Side-chain changes in an antibody Fv designed against acyl-CoA-binding protein

The target was an acyl-CoA-binding protein from Bacteroidota, or possibly one domain of it. The site comprised a largely hydrophobic loop, the helix following it, and a neighbouring helix with its preceding loop.

Target sequence: MELQELFEQAVAGTKTLTEKPDNETLLKLYSLYKQATEGDNAESGPSNPFDFVAKFKHEAWDKLKGTSREEAMEKYIALVNVLKGQ

Starting Fv: VH: EVQLVQSGAEVKKPGASVKVSCKASGYTFTDYIMHWVRQAPGQGLEWIGGIIISSGATKYRQKFQGRVTMTADTSTSTVYMELSSLRSEDTAVYYCAREEDPSVSFSPSGGFDVWGQGTLVTVSS VL: DVQVTQSPSSLSASVGDRVTITCRSSQSPPDEDEPTFLSWYLHKPGKAPQLLIYEVSNRASGVPDRFSGSGSGTDFTLTISSLQPEDFATYYCMQYLNALFTFGQGTKVEIK

A model of the two together, with the target as the first chain:
């Protein structure tokens, strides 16, 4: 099975988790997904300093600059596999 | 010892303004957000707004927008909340409370973990 | 604007009882995969509020393990597994959503 197909299966698999991941894990999933699908973050940060969620999401994705799309997919799949086995 | 010490009780007439201070000690003042929360007699807690100490950026609940101003003086580690055009329903105990600034710690907020002792503001004619 | 409603508004309990307080928000995060910021506070007359739980389920420093939090979406719960004399107080949840902080109306826990 090709990496792209495994990634798409992992994405669908997050909707079947029995327990909601903690906030830190949710940000990891978000950032890896964005890196895998869109590459390096080229967006401006949020303009509202009290929009903490947008700020966290921007910073988490920004920290992955330089990570290849393939490596991001692999890390995403691995993280989903851990969450399913728990 | 982490402390937030607020200014003393105030008695005001309708239409006046009040300025409450909150002096911080025992921690890095600029790593935090300062919030203001009030409790009117017989009522629950109500968030008024907050100030990000490092930038001076503020956010206020809409019902207070235009009547409240929050400022910080980093040289004295003191936050001020000024509420203008006072009404009798503004009678309340006003608290300052800190929250770790998420942009500094790169971690989710730890809630409002330290509170001032409260300042009673009474508005009566 | 977000509305946060606690249930019950008050309750009477004895030392040793298990107490459950619920907090319901009128809005959820746009996506269930979004972070959730909900905290719980204890408040006694004449004292400052005290943080018990942050981010739904994390106990604040020094808070006894009889306090626990849970929930997701719009529904959240504070549980006190075995009520102690010092736990008679009013409890508030607070949600951070859409750059705003909103308290529930409070739940008063009284001695039976």
């Amino acid at each position: 099975m090709e990496l792209q197909e495994l990634f798409e299966q992992a994405v669908a698999g997050t909707k079947t988790l029995t327990e909601k991941p903690d906030n830190e894990t949710l940000l990891k999933l978000y950032s890896l997904y964005k890196q895998a699908t869109e590459g390096d973050n080229a967006e401006s940060g949020p303009s509202n300093p009290f929009d903490f969620v947008a700020k966290f999401k921007h910073e988490a994705w920004d920290k992955l600059k330089g990570t290849s799309r393939e490596e991001a997919m692999e890390k995403y799949i691995a993280l989903v596999n851990v969450l399913k086995g728990q | 010892e982490v402390q937030l010490v607020q200014s003393g009780a105030e008695v005001k007439k309708p239409g006046a303004s009040v300025k409450v201070s909150c002096k911080a000690s025992g921690y890095t003042f600029t790593d935090y957000i300062m919030h203001w929360v009030r409790q009117a007699p017989g009522q629950g807690l109500e968030w008024i707004g907050g100030i990000i100490i490092s930038s001076g950026a503020t956010k206020y609940r809409q019902k207070f927008q235009g009547r409240v101003t929050m400022t910080a003086d980093t040289s004295t580690s003191t936050v001020y909340m000024e509420l203008s055009s006072l009404r009798s329903e503004d009678t309340a105990v006003y608290y300052c409370a800190r929250e770790e600034d998420p942009s500094v710690s790169f971690s989710p907020s730890g809630g409002f973990d330290v509170w001032g002792q409260g300042t009673l503001v009474t508005v009566s004619s | 604007d977000v509305q946060v409603t606690q249930s019950p508004s008050s309750l009477s309990a004895s030392v040793g009882d298990r107490v459950t307080i619920t907090c319901r928000s009128s809005q959820s995060p746009p996506d269930e995969d979004e972070p959730t910021f909900l905290s719980w506070y204890l408040h006694k007359p004449g004292k400052a509020p005290q943080l018990l739980i942050y981010e739904v389920s994390n106990r604040a420093s020094g808070v006894p393990d009889r306090f626990s939090g849970s929930g997701s979406g719009t529904d959240f719960t504070l549980t006190i597994s075995s009520l102690q004399p010092e736990d008679f107080a009013t409890y508030y949840c607070m949600q951070y959503l859409n750059a705003l902080f909103t308290f529930g109306q409070g739940t008063k826990v009284e001695i039976k």

All structures and binding outcomes described here were computed, and none came from an assay. Residues are numbered sequentially along each chain, not by an antibody convention. Each variant was built on the current lead, initially the starting Fv, and compared with it.

The first variant combined heavy-chain Thr58→Val with light-chain Tyr96→Gly. The threonine grazed target Phe50, while the tyrosine lay against target Phe52 and hydrogen-bonded to the backbone of both phenylalanines. The pair weakened the predicted association and was dropped. No reliable pose emerged, but removing the tyrosine's ring and hydroxyl seemed the likelier cause.

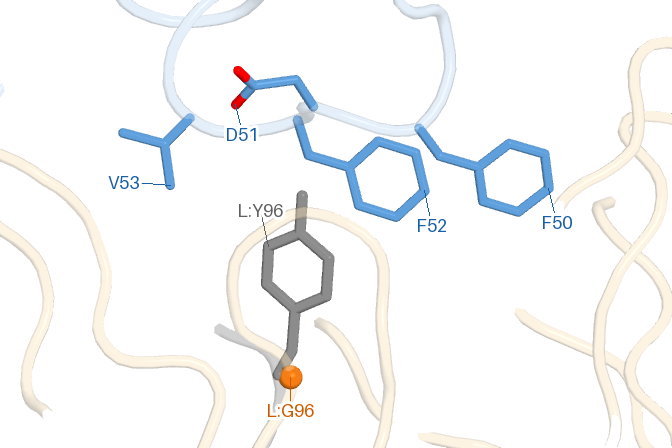
Light-chain Tyr96→Gly, overlaid on the earlier pose, with the old side chain gray, the new residue orange and target Phe50 to Val53 blue. Each close-up shows one of several predicted models, with close polar atoms joined by dashes; the text goes by what most predictions agree on, which may be fewer bonds.

Heavy-chain Pro102→Leu altered a CDR-H3 residue resting on target Phe52 and Phe56. With it in place, the Fv was expected to bind about as well. Leucine kept only Phe56. Elsewhere, heavy-chain Phe106 reached target Lys63 and light-chain Phe37 left target Val53, so gains and losses may have cancelled. Proline stayed.

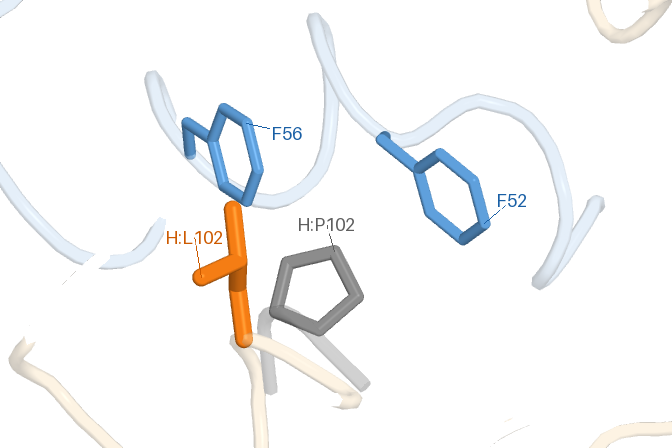
Heavy-chain Pro102→Leu beside target Phe52 and Phe56.

Heavy-chain Ala57→Val enlarged a CDR-H2 side chain touching target Pro49. This amounted to a neutral change in predicted binding and was not kept. Valine also reached target Phe50, but the extra nonpolar contact apparently added little.

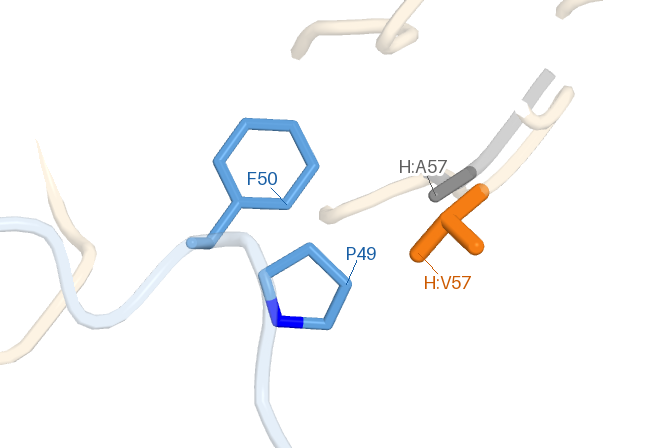
Heavy-chain Ala57→Val beside target Pro49 and Phe50.

Heavy-chain Ile51→Pro and Ser103→Arg came together. The isoleucine skimmed target Phe50, and the serine touched and hydrogen-bonded to target Lys55. Relative to the current lead, the computed association was far weaker, and both changes were discarded. Without a dependable pose, the cause was uncertain: proline could have distorted CDR-H2, and arginine could have been repelled by the lysine.

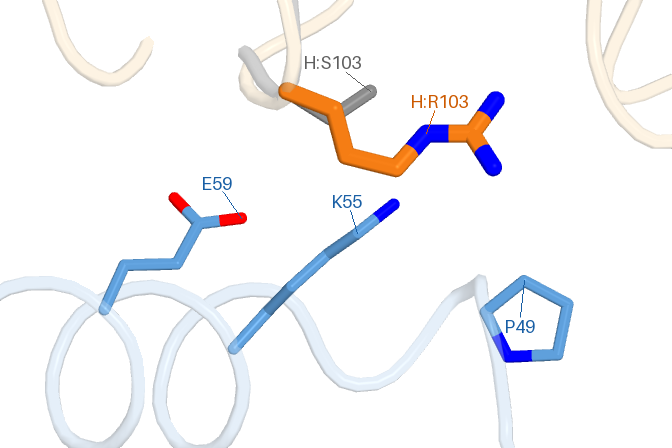
Heavy-chain Ser103→Arg, overlaid on the earlier pose, near target Pro49, Lys55 and Glu59.

Heavy-chain Thr58→Ile, at the fringe of target Phe50, accompanied light-chain Thr36→Ser, where threonine hydrogen-bonded to target Lys20 and Asn23. The variant was predicted to bind much as before, and the current lead stood. Isoleucine remained peripheral, while serine lost both bonds, suggesting that they contributed little net stability.

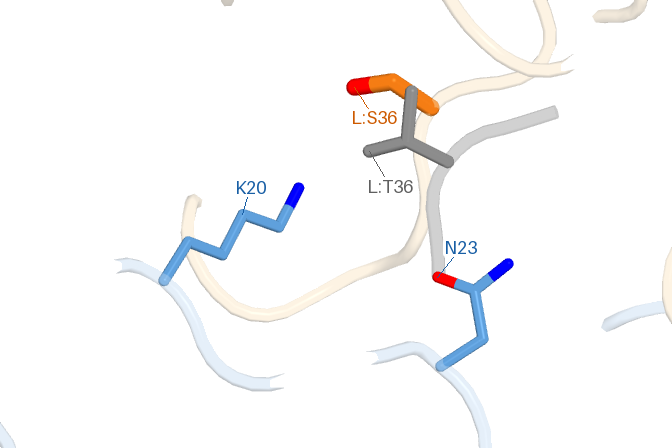
Light-chain Thr36→Ser beside target Lys20 and Asn23.

Heavy-chain Pro108→Val was paired with light-chain Phe37→Leu. The proline brushed target Phe56, and the phenylalanine lay against target Val53 and Phe56. The pair was a predicted downgrade and was set aside. It could not be placed reliably on the target. Leucine may have covered the helix less well than an aromatic ring, or losing proline may have loosened CDR-H3.

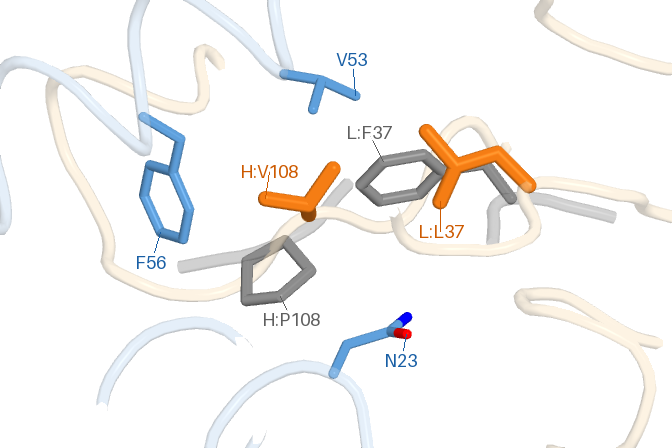
Light-chain Phe37→Leu and heavy-chain Pro108→Val near target Asn23, Val53 and Phe56.

Heavy-chain Gly110→Ile added a side chain at a CDR-H3 position with no consistent target contact. It strengthened the modelled association, and this variant became the current lead. Isoleucine met target Phe52, and heavy-chain Pro108 settled against target Phe56. Burying these rings probably outweighed two losses: the contact of light-chain Pro35 with target Leu27, and the hydrogen bond between light-chain Glu55 and target Asn23.

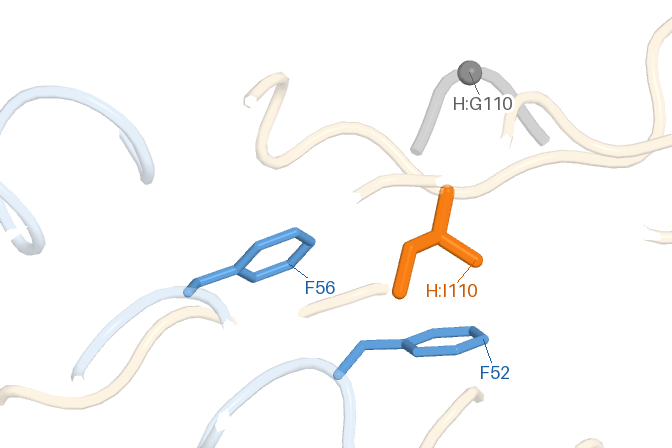
Heavy-chain Gly110→Ile near target Phe52 and Phe56, with the earlier Fv overlaid on the new pose.

Light-chain Tyr96→Phe removed only the hydroxyl that bonded to the backbone of target Phe50 and Phe52. The resulting Fv was expected to bind less well, so tyrosine stayed. The ring still rested on Phe52, but both hydrogen bonds were gone, implying that nonpolar contact alone could not replace them.

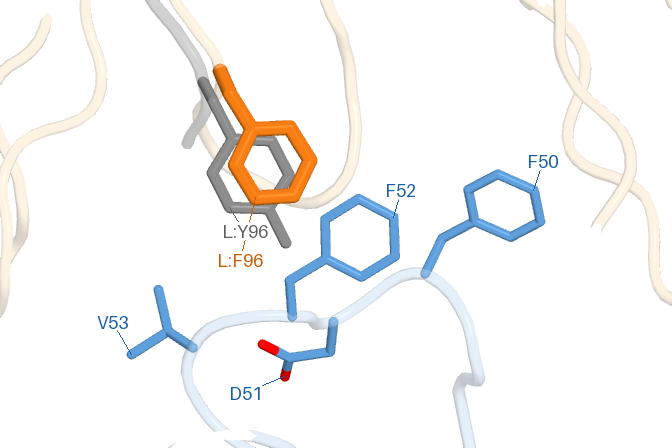
Light-chain Tyr96→Phe beside target Phe50, Asp51, Phe52 and Val53.

Light-chain Ala99→Ser added a hydroxyl to a CDR-L3 residue touching target Phe50. It was an upgrade to predicted binding and was carried forward. Serine preserved that contact and hydrogen-bonded to target Asn48 and the Phe50 backbone, probably satisfying polar groups on the loop with little added bulk.

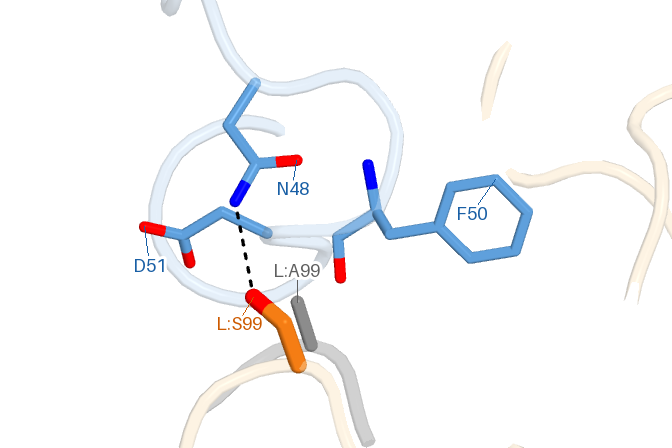
Light-chain Ala99→Ser beside target Asn48, Phe50 and Asp51.

Heavy-chain Thr58→Val, at the edge of target Phe50, was then tried alone. It left the computed association essentially unaltered and was not adopted. Valine was just as marginal to the interface, which supported attributing the first variant's decline to the missing tyrosine.

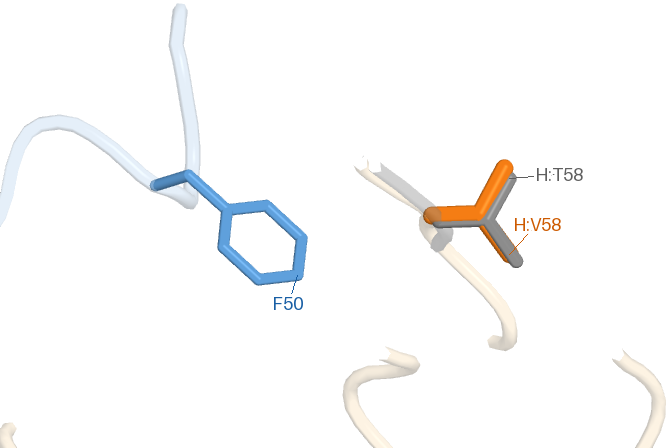
Heavy-chain Thr58→Val beside target Phe50.

Heavy-chain Glu99→Gln came with light-chain Glu34→Asp. The former glutamate grazed target Phe52, while the latter made a backbone hydrogen bond with target Lys20 and a salt bridge with target Lys57. This Fv was predicted to bind better and became the current lead. Glutamine now lay against Phe52, aspartate kept both interactions and added target Val53, and light-chain Glu55 regained its bond to target Asn23. Removing a charge beside an aromatic ring and shortening the salt-bridging side chain could each have helped, but neither was tested alone.

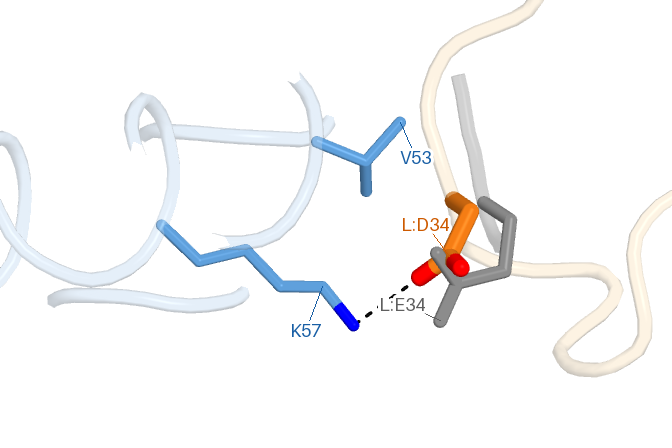
Light-chain Glu34→Asp beside target Val53 and Lys57.

Heavy-chain Ala57→Val and Ser103→Trp replaced residues touching target Pro49 and Lys55, respectively. The pair was roughly neutral for modelled binding and was not retained. Valine again added target Phe50. Tryptophan spread across target Pro46, Pro49 and Lys55 and hydrogen-bonded to the Pro49 backbone. The contacts did not explain why this larger footprint brought no gain.

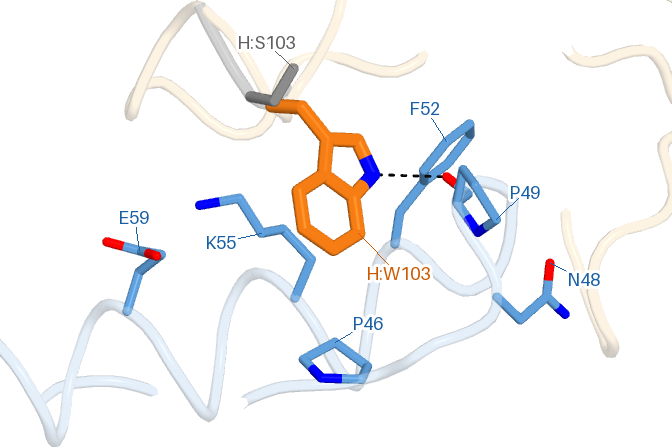
Heavy-chain Ser103→Trp among target residues including Pro46, Pro49 and Lys55.

Heavy-chain Gly50→Arg placed a long cation in CDR-H2, where glycine scarcely reached target Phe50. It greatly weakened the predicted association and was rejected. No trustworthy pose was obtained, but the bulky, charged guanidinium group was probably hard to bury in these nonpolar surroundings.

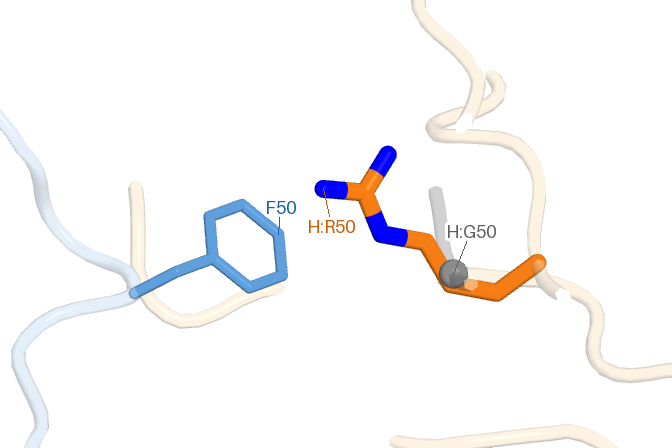
Heavy-chain Gly50→Arg beside target Phe50.

Light-chain Thr36→Ser and Tyr96→Asn altered the residues bonded to target Lys20 and Asn23 and to the target Phe50 and Phe52 backbone, respectively. With both in place, binding was expected to be poorer, and neither was kept. Serine held its bonds this time, whereas asparagine touched Phe52 without bonding to the backbone. Light-chain Phe37 gained contact with target Phe52, and light-chain Glu32 lost a backbone bond with target Lys20. The tyrosine's lost bonds were the likeliest explanation.

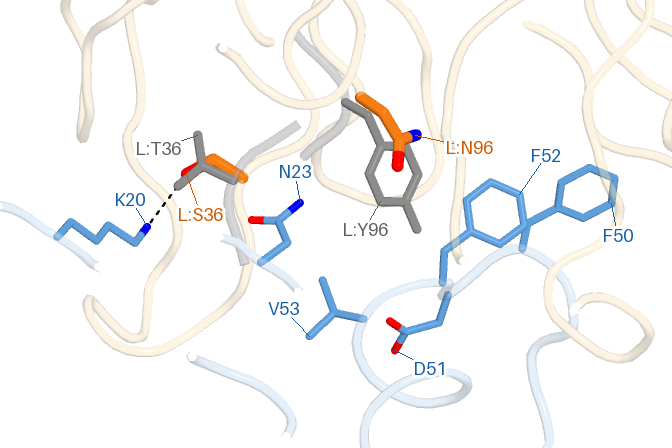
Light-chain Tyr96→Asn and Thr36→Ser near target Lys20, Asn23, Phe50 and Phe52.

Light-chain Phe37→Tyr and Tyr96→Ala changed the ring lying on target Val53 and Phe56 and the one engaging target Phe50 and Phe52. The combination was a computed downgrade, and the current lead stood. The new tyrosine preserved the phenylalanine's contacts, but alanine made no lasting contact, again implicating light-chain position 96.

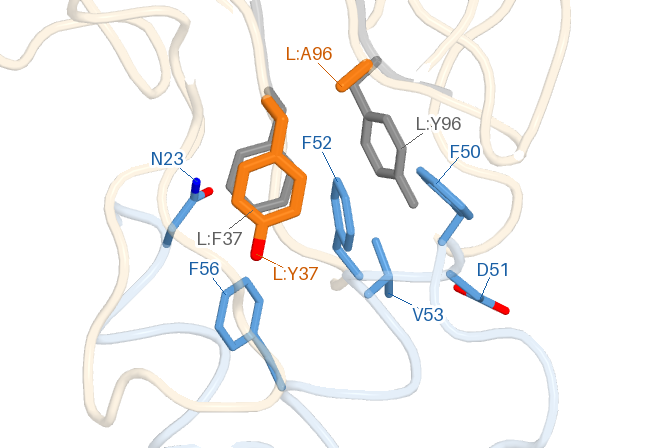
Light-chain Phe37→Tyr and Tyr96→Ala near target Phe50, Phe52, Val53 and Phe56.

Heavy-chain Gly50→Met was combined with light-chain Asn58→Lys. The glycine skirted target Phe50, and the asparagine had no persistent target contact. Together the changes strengthened the predicted association, and both were kept. Methionine and heavy-chain Ala57 both met Phe50, although heavy-chain Gln99 no longer rested on target Phe52 and light-chain Ser99 lost its bond to target Asn48. Lysine made no lasting contact, so the flexible, uncharged methionine was the more plausible contributor, though its effect was not isolated.

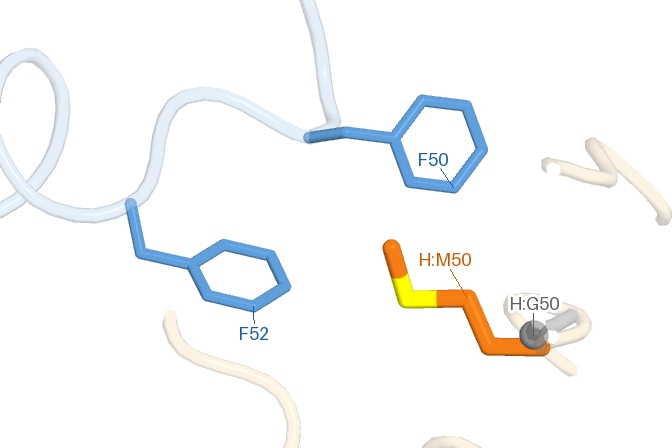
Heavy-chain Gly50→Met beside target Phe50 and Phe52.

That variant was the best overall and was predicted to bind far better than the starting Fv. It carried heavy-chain Gly50→Met, Glu99→Gln and Gly110→Ile, with light-chain Glu34→Asp, Asn58→Lys and Ala99→Ser.

Final Fv: VH: EVQLVQSGAEVKKPGASVKVSCKASGYTFTDYIMHWVRQAPGQGLEWIGMIIISSGATKYRQKFQGRVTMTADTSTSTVYMELSSLRSEDTAVYYCARQEDPSVSFSPSIGFDVWGQGTLVTVSS VL: DVQVTQSPSSLSASVGDRVTITCRSSQSPPDEDDPTFLSWYLHKPGKAPQLLIYEVSKRASGVPDRFSGSGSGTDFTLTISSLQPEDFATYYCMQYLNSLFTFGQGTKVEIK

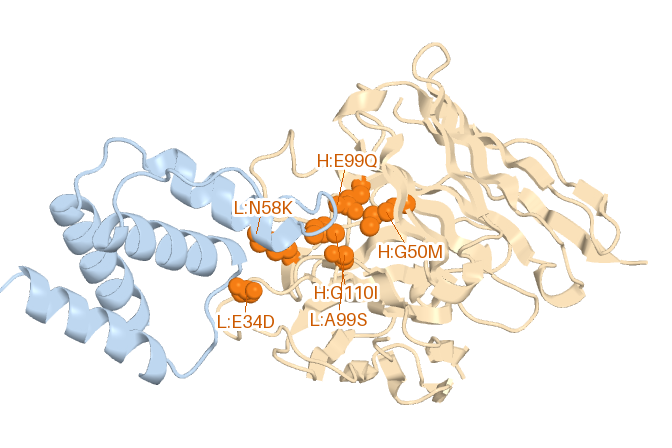
The whole final complex, with the target pale blue, the Fv pale orange and side chains differing from the start as orange spheres.

The predictions favored nonpolar cover for target Phe50, Phe52 and Phe56. Heavy-chain Met50 and Ile52 lay against the first ring, heavy-chain Ile33 and light-chain Phe101 against the second, and heavy-chain Pro108 and light-chain Phe37 against the third, with heavy-chain Pro102 and Ile110 spanning the last two. They also favored hydroxyls able to reach the target backbone, from tyrosine at light-chain position 96 and serine at light-chain position 99. At the rim, an acidic light-chain residue 34 paired with target Lys57.

Extra bulk at heavy-chain positions 57 and 58, or tryptophan at heavy-chain position 103, brought no predicted benefit. The changes to avoid were replacement of light-chain Tyr96, even by phenylalanine, and arginine at heavy-chain position 50. Heavy-chain Pro51 with Arg103, and heavy-chain Val108 with light-chain Leu37, were also disfavored, although these were assessed only as pairs.